# Minibinder design against a Pam3 gp18 domain protein

The target is the cyanophage baseplate Pam3 plug gp18 domain-containing protein from Fructilactobacillus, possibly a single domain of it.

Target sequence: MPYYQTIKLDDGNYNLRFNWNEIGRFYTVDLFDAKNNLIYAGERLQLNQRLWRGIWNEKFPMETLIPIDDSGKETEINPANLNVTVFLCVDDGSDGSDSN

Starting binder: QSYIRITVRLPREVVEKLLSRLEKPGYRPRPISPGSTSKRSRKQRRILSLLWRLYDGDEEGGSVNVIATPERVEKLLKELNRFMQLVASQ

Folding the sequences together gives this model.
């Protein structure tokens, strides 16, 4: 069953559709704009790897996104840990002291 | 609206040097949340995202496929070139 998430970024809202591949045991993410037009499909979600590697498309968010394990114990991303200990984060090269 | 696709390549050590000028010490990603803001200018964020995707795109040397209108490609490459010249002047 796909999981949907709307995210607010600097350029506006985007919609993400997370699809779990039970046979391969990995997530893919589809990127949609705020009007739900497909921008890019099938990006594999891997722990500590930035999304859209090797692709700079003017329709993509300016921000770089990366799934990070907050617990330090996870070895994969799966339905049991996504949004529990593993979170999709913004990677903008700044430390946490710049928030707010 | 006509999109073009070009490939930009830079040696990995060049990309690493450029990234070192933008990354702050103690860097860590943050969860996506309301009210989260970056202190970086839009130009700096655009260059940073380009450099990360370039760095991640080819393990032996950085490469990235740029898909945009010709006007947007020209602007992006001019911004990259200006940043590279700034870093080289040090």
């Amino acid at each position: 069953m796909p999981y949907y998430q709307t995210i607010k970024l600097d350029d506006g809202n985007y919609n993400l559709r997370f699809n779990w591949n039970e046979i391969g045991r990995f997530y893919t993410v589809d990127l949609f704009d705020a009007k739900n037009n497909l921008i890019y499909a099938g990006e594999r979600l891997q722990l500590n790897q930035r999304l859209w590697r090797g692709i700079w498309n003017e329709k993509f968010p300016m921000e770089t996104l990366i799934p990070i394990d907050d617990s330090g114990k996870e070895t994969e991303i799966n339905p049991a840990n996504l949004n529990v200990t593993v979170f999709l984060c913004v990677d903008d090269g700044s430390d946490g002291s710049d928030s707010n | 609206q006509s999109y073009i696709r070009i490939t930009v390549r830079l040696p990995r050590e060049v990309v690493e040097k450029l990234l070192s000028r933008l990354e702050k010490p103690g860097y860590r990603p943050r969860p996506i949340s309301p009210g989260s803001t970056s202190k970086r200018s839009r130009k700096q964020r655009r260059i940073l995202s380009l450099l990360w995707r370039l760095y991640d795109g080819d393990e032996e040397g950085g490469s990235v496929n740029v898909i945009a209108t010709p006007e947007r490609v020209e602007k992006l490459l001019k911004e990259l070139n200006r940043f590279m010249q700034l870093v080289a002047s040090q």

All structures and binding outcomes here are computed predictions, and none has been measured experimentally.

## 1. Arg30→Phe + Arg45→Ser + Arg46→Tyr

In the binder, loop residue Arg30 pairs its backbone with target Val90 and forms a salt bridge to Asp92. On helix 2, Arg45 bridges to target Asp10 and Arg46 lies against Trp56.

Predicted binding is essentially unchanged, so the starting design remains the running best. Both salt bridges go, but Phe30 keeps the backbone pairing and packs on target Val90 and Gly96, while Tyr46 covers Trp56 and Met62. Either the bridges matter little or the aromatic packing compensates.

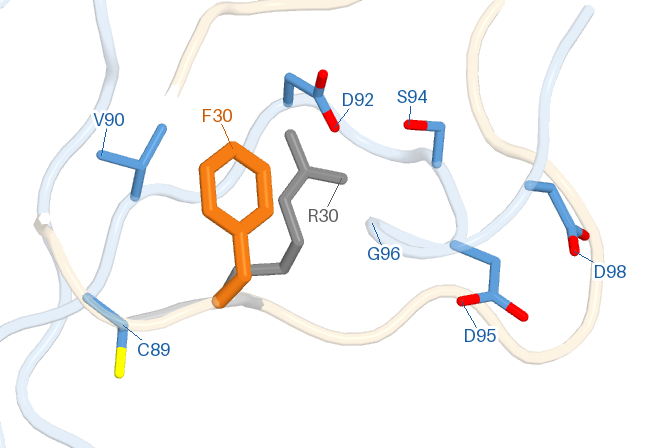
Arg30→Phe near target Val90, Asp92 and Gly96, with the old side chain gray, the new one orange and target residues blue. In every panel, a dashed line is a polar contact in that particular model; a bond that most other predictions lack is treated as absent in the text.

## 2. Leu50→Asp + Ile67→Met

Leu50, on helix 2, rests on target Trp56. Ile67, on strand 2, pairs its backbone with target Trp56 and Glu58 and touches Asn57.

The calculation strongly disfavors this variant and finds no reliable pose. A carboxylate is a poor substitute for leucine against an indole ring, and methionine suits a strand less well than isoleucine, so either could be responsible.

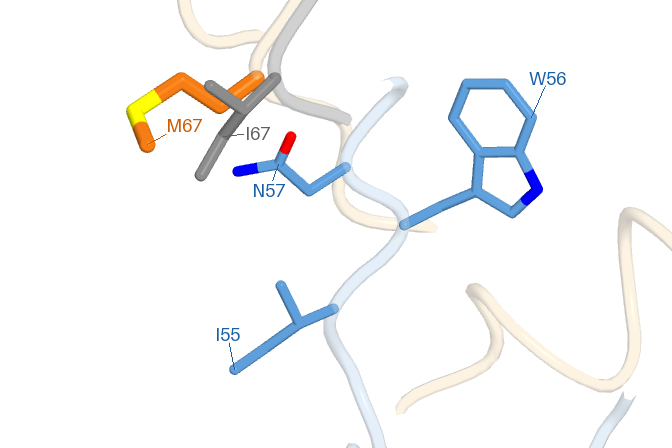
Ile67→Met overlaid on the earlier pose, beside target Ile55, Trp56 and Asn57.

## 3. Glu23→Leu + Leu48→Val + Ser49→Val

Loop residue Glu23 grazes target Gly93. On helix 2, Leu48 contacts target Asp92 and Ser49 hydrogen-bonds to Trp56.

Predicted binding is sharply reduced, and the binder's placement becomes uncertain. Val49 has no hydroxyl for that bond, and adjacent β-branched residues may destabilize the helix.

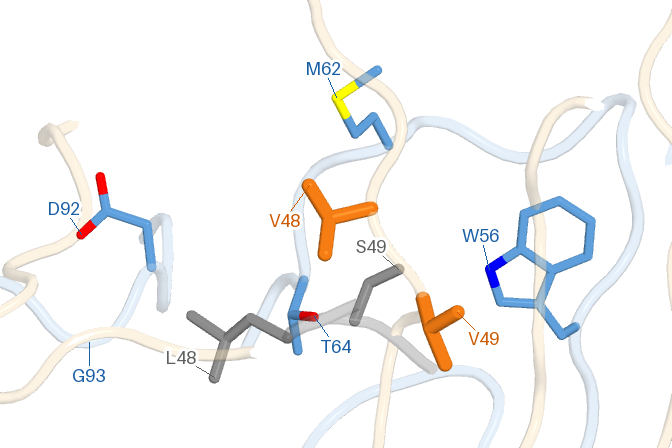
Leu48→Val + Ser49→Val overlaid on the earlier pose, near target Trp56, Thr64 and Asp92.

## 4. Arg30→Met + Ser38→His + Ala68→Tyr

Arg30 engages target Val90, Asp92 and Asp95, and loop residue Ser38 brushes Asp92. Ala68, on strand 2, sits against target Glu58.

This variant is expected to be a much weaker binder, with no dependable pose. Since Arg30 was replaced without net cost in step 1, crowding by Tyr68 or His38 is a plausible cause, though methionine is not cleared.

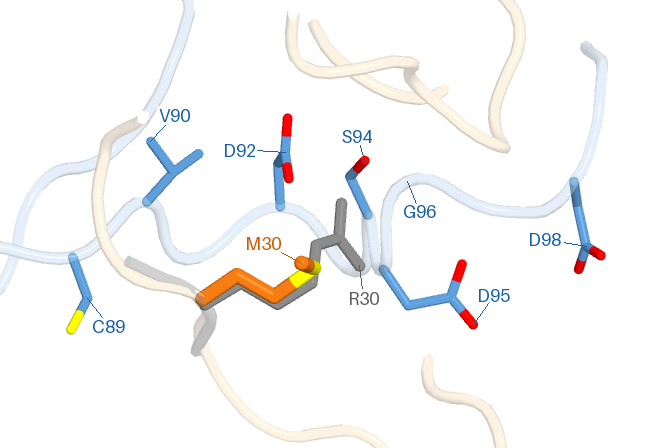
Arg30→Met near target Val90, Asp92 and Asp95.

## 5. Arg28→Lys + Arg40→Lys + Ser49→Ile

In the long loop, Arg28 lightly touches target Ser94, and Arg40 hydrogen-bonds to the backbone of Asp92 and Gly93. Ser49 bonds to target Trp56.

The variant underperforms in silico and is dropped. The binder shifts: Ile49 packs on target Arg50, Thr64 and Asp91, Lys28 gains a backbone bond with Ser94, and Lys40 has no stable partner. Exchanging a small polar residue at 49 for a bulky nonpolar one may drive the move.

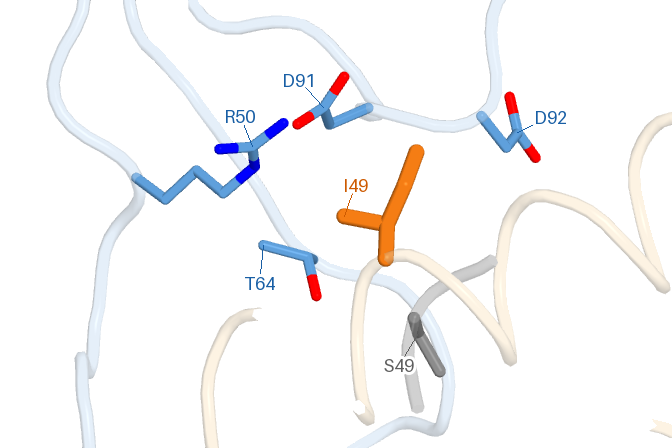
Ser49→Ile near target Arg50, Thr64 and Asp91, with the old binder overlaid on the new pose.

## 6. Lys24→Arg + Trp52→Tyr + Arg72→Lys

Loop residue Lys24 forms a salt bridge with target Asp98. Binder Trp52, on helix 2, leans on target Arg50, and Arg72, on helix 3, lies against Trp56 and Glu58.

Predicted binding is improved, and this becomes the running best. Tyr52 now reaches target Thr64 and Asp91 as well as Arg50, Arg24 makes a backbone bond with Gly93, and Lys72 forms a salt bridge with Glu58. A smaller, polar-tipped ring probably suits those polar neighbors, but the gain belongs to the three mutations together.

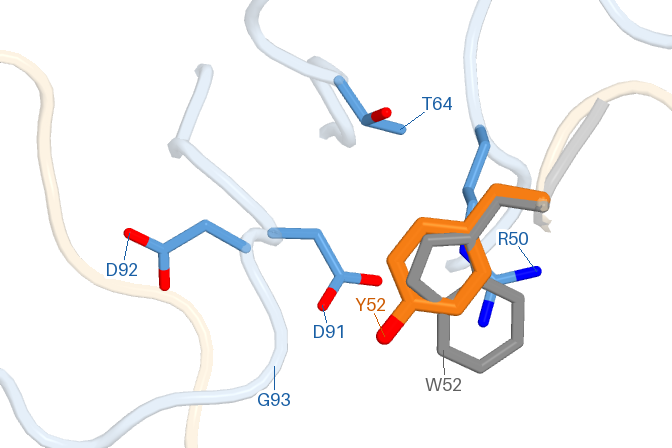
Trp52→Tyr among target Arg50, Thr64 and Asp91.

## 7. Glu23→Arg

Glu23 makes only glancing contact with target Gly93, in an acidic loop.

The charge reversal leaves predicted binding about the same and is not kept. Arg23 ends up near the like-charged target Arg50, which may offset any attraction to the loop.

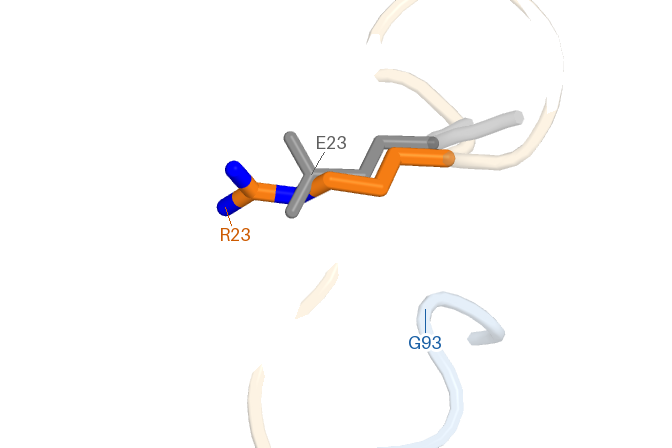
Glu23→Arg near target Gly93.

## 8. Arg42→Ala + Arg45→Glu + Ala68→Asn

Arg42 and Arg45, on helix 2, both lie against target Met62, and Arg45 pairs with Asp10. Ala68 contacts target Glu58.

The result is heavily disfavored by the calculation and has no trustworthy pose. Serine was tolerated at 45, so repulsion between Glu45 and target Asp10 is a likelier cause than the lost bridge alone. Ala42 and Asn68 may also contribute.

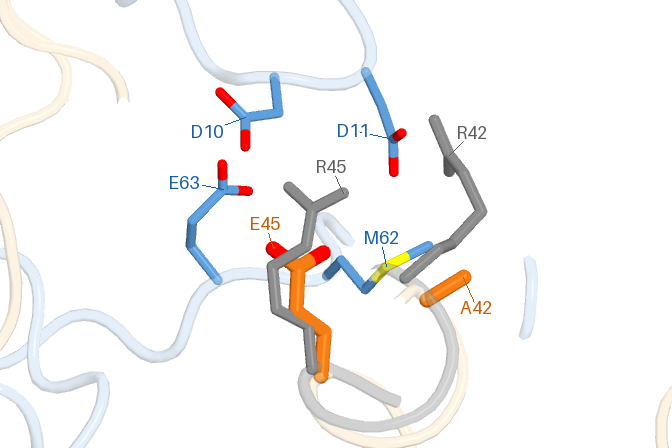
Arg42→Ala + Arg45→Glu overlaid on the earlier pose, near target Asp10, Met62 and Glu63.

## 9. Glu23→Asp + Tyr27→Trp + Lys72→Gln

Glu23 skims target Gly93. Loop residue Tyr27 packs on target Asp91, Gly93 and Ser94 and hydrogen-bonds to the Asp92 backbone, while Lys72 bridges to Glu58.

A weaker binder is expected, so the running best stands. Trp27 keeps the packing but not the hydrogen bond, Gln72 touches Glu58 without a charge to offer, and Asp23 has no lasting contact. These polar losses probably add up.

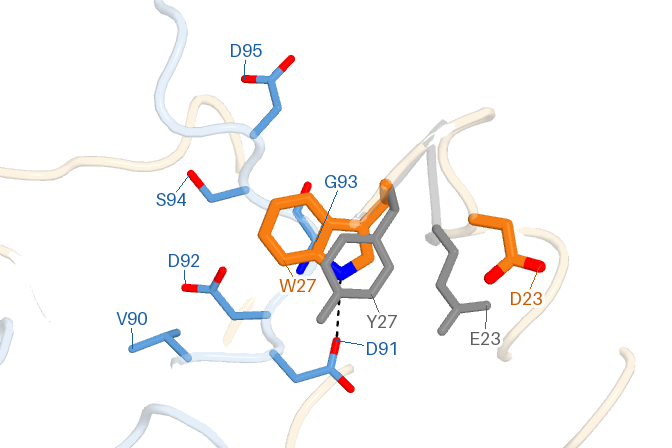
Tyr27→Trp + Glu23→Asp along target Val90 to Asp95.

## 10. Pro25→Ser + Ser36→Ala + Ser49→Ala

Loop residues Pro25 and Ser36 have no persistent target partners. Ser49 hydrogen-bonds to target Trp56.

Predicted binding is reduced. Ala49 merely packs on Trp56, and binder Arg53 loses its hold on target Trp52, Ile55 and Pro61. The missing hydroxyl is a reasonable suspect, although Ser25 and Ala36, still out of contact, could alter the loop's shape.

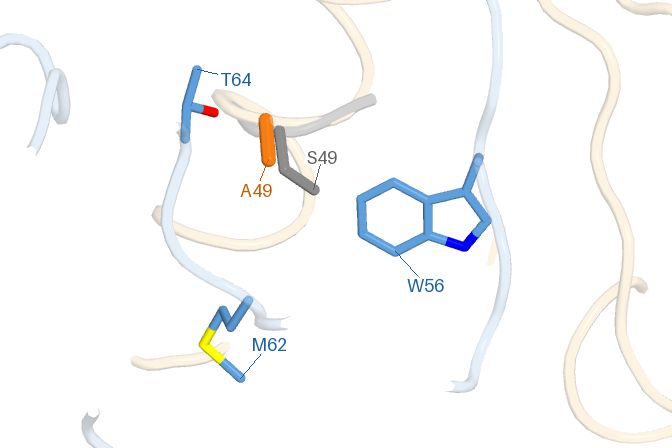
Ser49→Ala near target Trp56, Met62 and Thr64.

## 11. Ser49→Asn

Ser49, bonded to target Trp56, changes alone here.

Asparagine outperforms serine in silico and joins the running best. Asn49 packs on target Met62 and hydrogen-bonds to Thr64. Its amide probably reaches partners that a short hydroxyl cannot, while keeping the polarity absent from the valine, isoleucine and alanine variants.

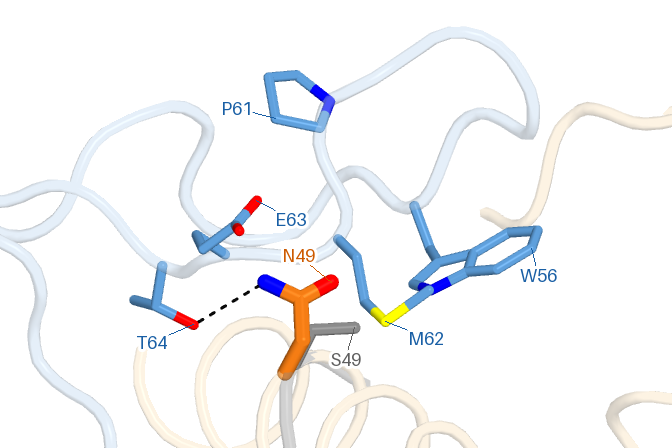
Ser49→Asn among target Trp56, Met62 and Thr64.

## 12. Arg30→Asn + Leu50→Arg + Ile67→Val

Arg30 binds the target Val90 backbone and Asp92. Leu50 covers target Trp56, and Ile67 pairs with the strand carrying it.

Predicted binding is greatly reduced, with no credible pose. As in step 2, a charge replaces Leu50, which suggests that Trp56 needs a nonpolar neighbor there. Both variants also alter Ile67, however, and Asn30 is untested alone.

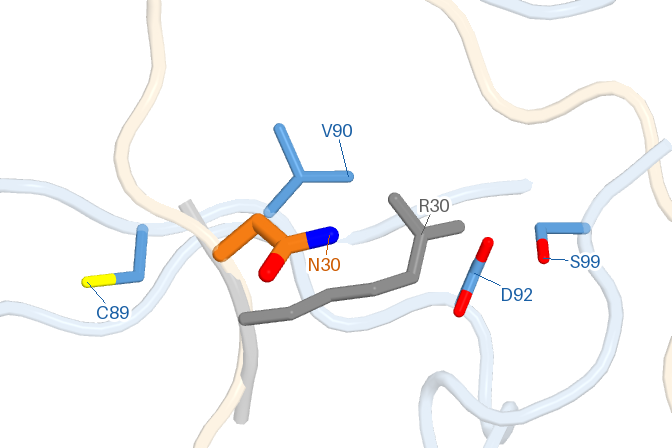
Arg30→Asn near target Cys89, Val90 and Asp92.

## 13. Glu23→Leu + Tyr52→Trp + Arg53→Glu

Glu23 is marginally in contact with target Gly93, and Tyr52 sits among Arg50, Thr64 and Asp91. Binder Arg53, on helix 2, lies along target Trp52, Ile55 and Phe60 and bonds to the Gly54 and Ile55 backbone.

The variant badly underperforms in silico and cannot be placed reliably. The starting design docked with tryptophan at 52, so suspicion falls more on Glu53, which is shorter than arginine and cannot donate side-chain hydrogen bonds. Leu23, shared with step 3, is also possible.

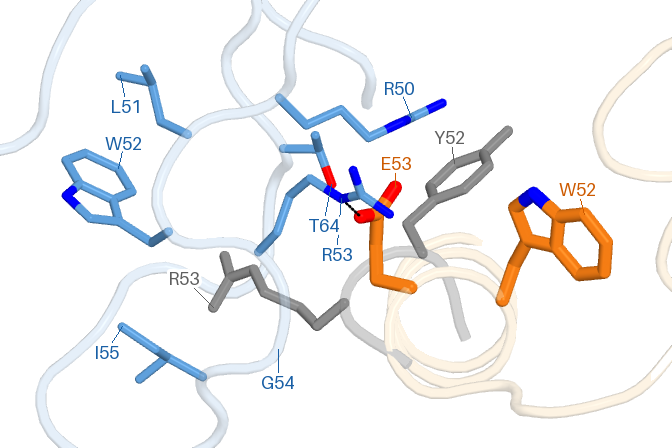
Tyr52→Trp + Arg53→Glu near target Arg50, Trp52, Ile55 and Thr64.

## 14. Leu48→Lys + Val66→Phe

Leu48 packs against target Asp92, and Val66, on strand 2, against Trp56.

The pair is expected to make a far weaker binder. Lys48 forms no salt bridge with Asp92 and only brushes target Gly93 and Ser94, while binder Arg24 and Arg40 lose their bonds to Gly93. Phe66 still meets Trp56. Losing leucine's packing may unsettle the acidic loop, or the larger ring may distort the fit.

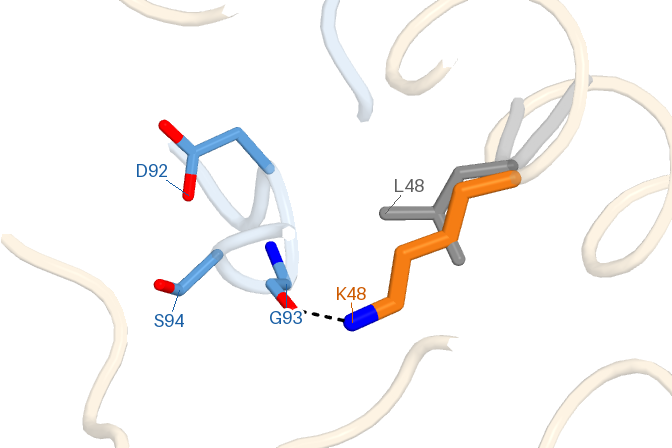
Leu48→Lys near target Asp92, Gly93 and Ser94.

## 15. Glu23→Arg + Arg40→Ile

Glu23 sits at the fringe of target Gly93, and Arg40 hydrogen-bonds to the backbone of Asp92 and Gly93.

The calculation favors this pair, which becomes the running best. Ile40 packs on target Asp92, and Arg23 lies along Ser94 and Asp95, bonding to the Ser94 backbone. Binder Gly26 and Tyr27 gain bonds to target Asp95 and Val90. Arg23 alone was neutral in step 7, so any benefit from it probably depends on Ile40 or the intervening Asn49.

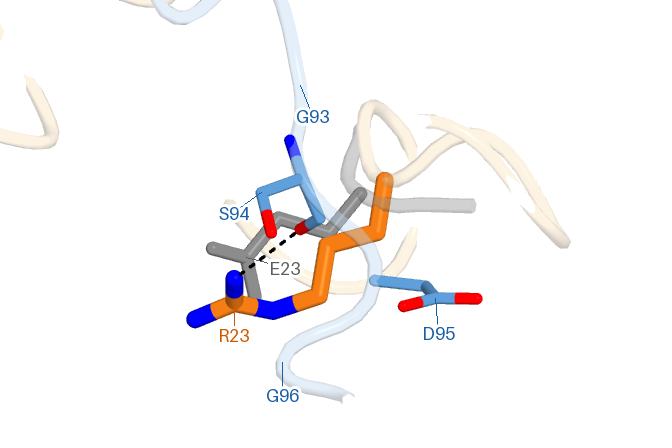
Glu23→Arg beside target Gly93, Ser94 and Asp95.

## 16. Ser38→Arg + Ile40→Tyr

Ser38 now hydrogen-bonds to target Asp92, and Ile40 rests against the same residue.

Predicted binding is reduced, and neither mutation is kept. Arg38 forms salt bridges with target Asp10, Glu63 and Asp92, and Tyr40 covers Asp92 and Gly93. However, binder Arg23 and Arg24 lose their bonds to the target loop, which the larger side chains may displace.

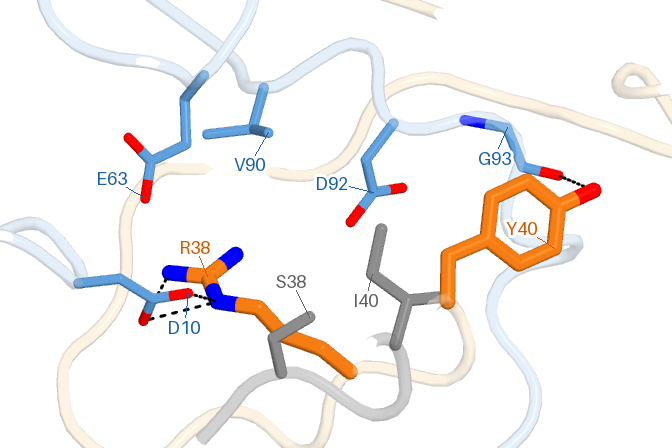
Ser38→Arg + Ile40→Tyr near target Asp10, Glu63 and Asp92.

## 17. Tyr27→Asn + Val66→Leu + Ala68→Asn

Tyr27 spans target Asp91 to Ser94 and bonds to the Val90 and Asp92 backbone. Val66 touches target Trp56, and Ala68 touches Glu58.

In silico, this variant underperforms by a wide margin. Asn27 reaches only target Gly93 and Ser94, so losing the ring probably costs much of the grip on that loop. Leu66 and Asn68 keep their partners, but binder Tyr3 leaves target Glu58 and Lys59, suggesting disruption beside the strand too.

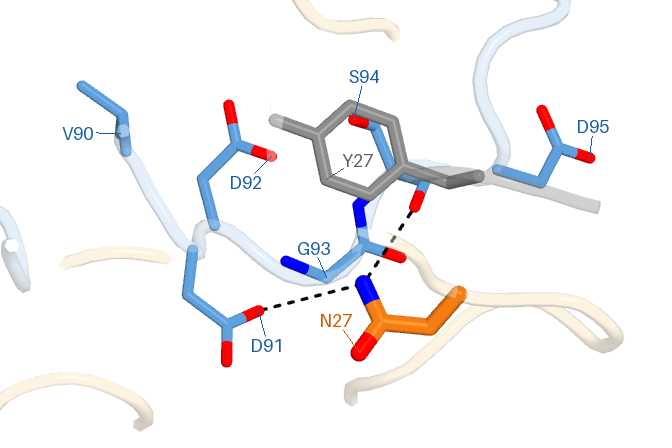
Tyr27→Asn along target Val90 to Asp95.

## 18. Arg53→His

Binder Arg53 packs on target Trp52 and Ile55 and shares a backbone bond with Gly54.

Histidine is disfavored by the calculation and is not kept. His53 bonds to the backbone of target Trp52, Gly54 and Ile55 and adds packing on Trp56, yet binder Arg23 and Gly26 lose their bonds to Ser94 and Asp95. The local contacts do not explain the decline.

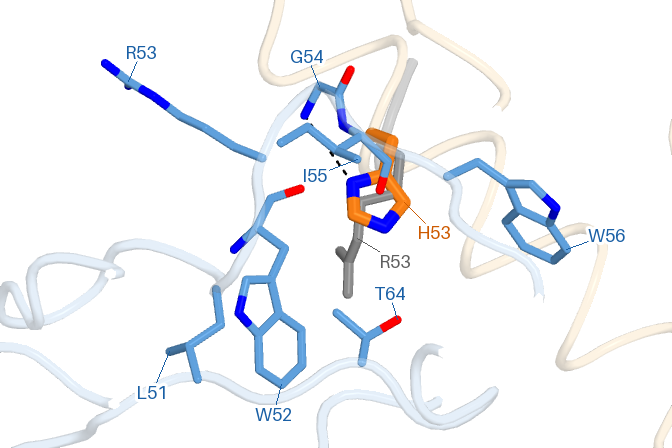
Arg53→His near target Trp52, Gly54, Ile55 and Trp56.

## The final design and what the target wants

The best design overall comes from step 15 and carries Glu23→Arg + Lys24→Arg + Arg40→Ile + Ser49→Asn + Trp52→Tyr + Arg72→Lys. It is expected to be a much stronger binder than the start, and its interface is predicted with confidence.

Final binder: QSYIRITVRLPREVVEKLLSRLRRPGYRPRPISPGSTSKISRKQRRILNLLYRLYDGDEEGGSVNVIATPEKVEKLLKELNRFMQLVASQ

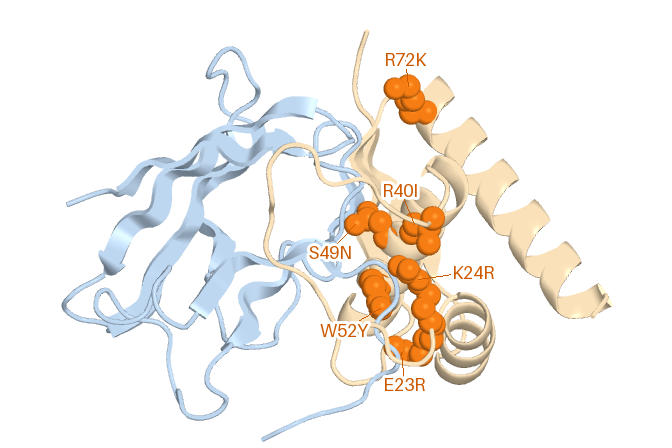
The final complex, with the target pale blue, the binder pale orange and the changed side chains as orange spheres.

The predictions favor backbone pairing along two target segments. Binder Asn65 and Ile67 pair with target Gly54, Trp56 and Glu58, while Arg30 and Ile32 pair with Val90 and Leu88. Target Trp56 is best surrounded by aliphatic side chains, namely binder Leu50, Val64, Val66 and Leu76. Binder Ile32 supplies similar packing against target Ile7, Leu9 and Leu65.

On helix 2, the calculation prefers leucine at 48, a small hydrogen-bonding residue at 49 and arginine at 53. Asparagine at 49, which reaches target Trp56 and Thr64, is the only improvement isolated by a single mutation. Tyr52, beside target Arg50 and Asp91, and Lys72, beside Glu58, are supported as part of a group. The target's acidic loop, Asp91 to Asp95, is best served by packing and backbone hydrogen bonds from binder Arg23, Arg24, Tyr27 and Ile40, and extra salt bridges there do not guarantee a predicted gain.

The predictions argue against histidine at 53 and, less certainly because the mutations come in groups, against charge at 50, acids at 45 or 53, nonpolar residues at 49, replacing Tyr27 or Leu48, and added bulk at 38, 66 or 68.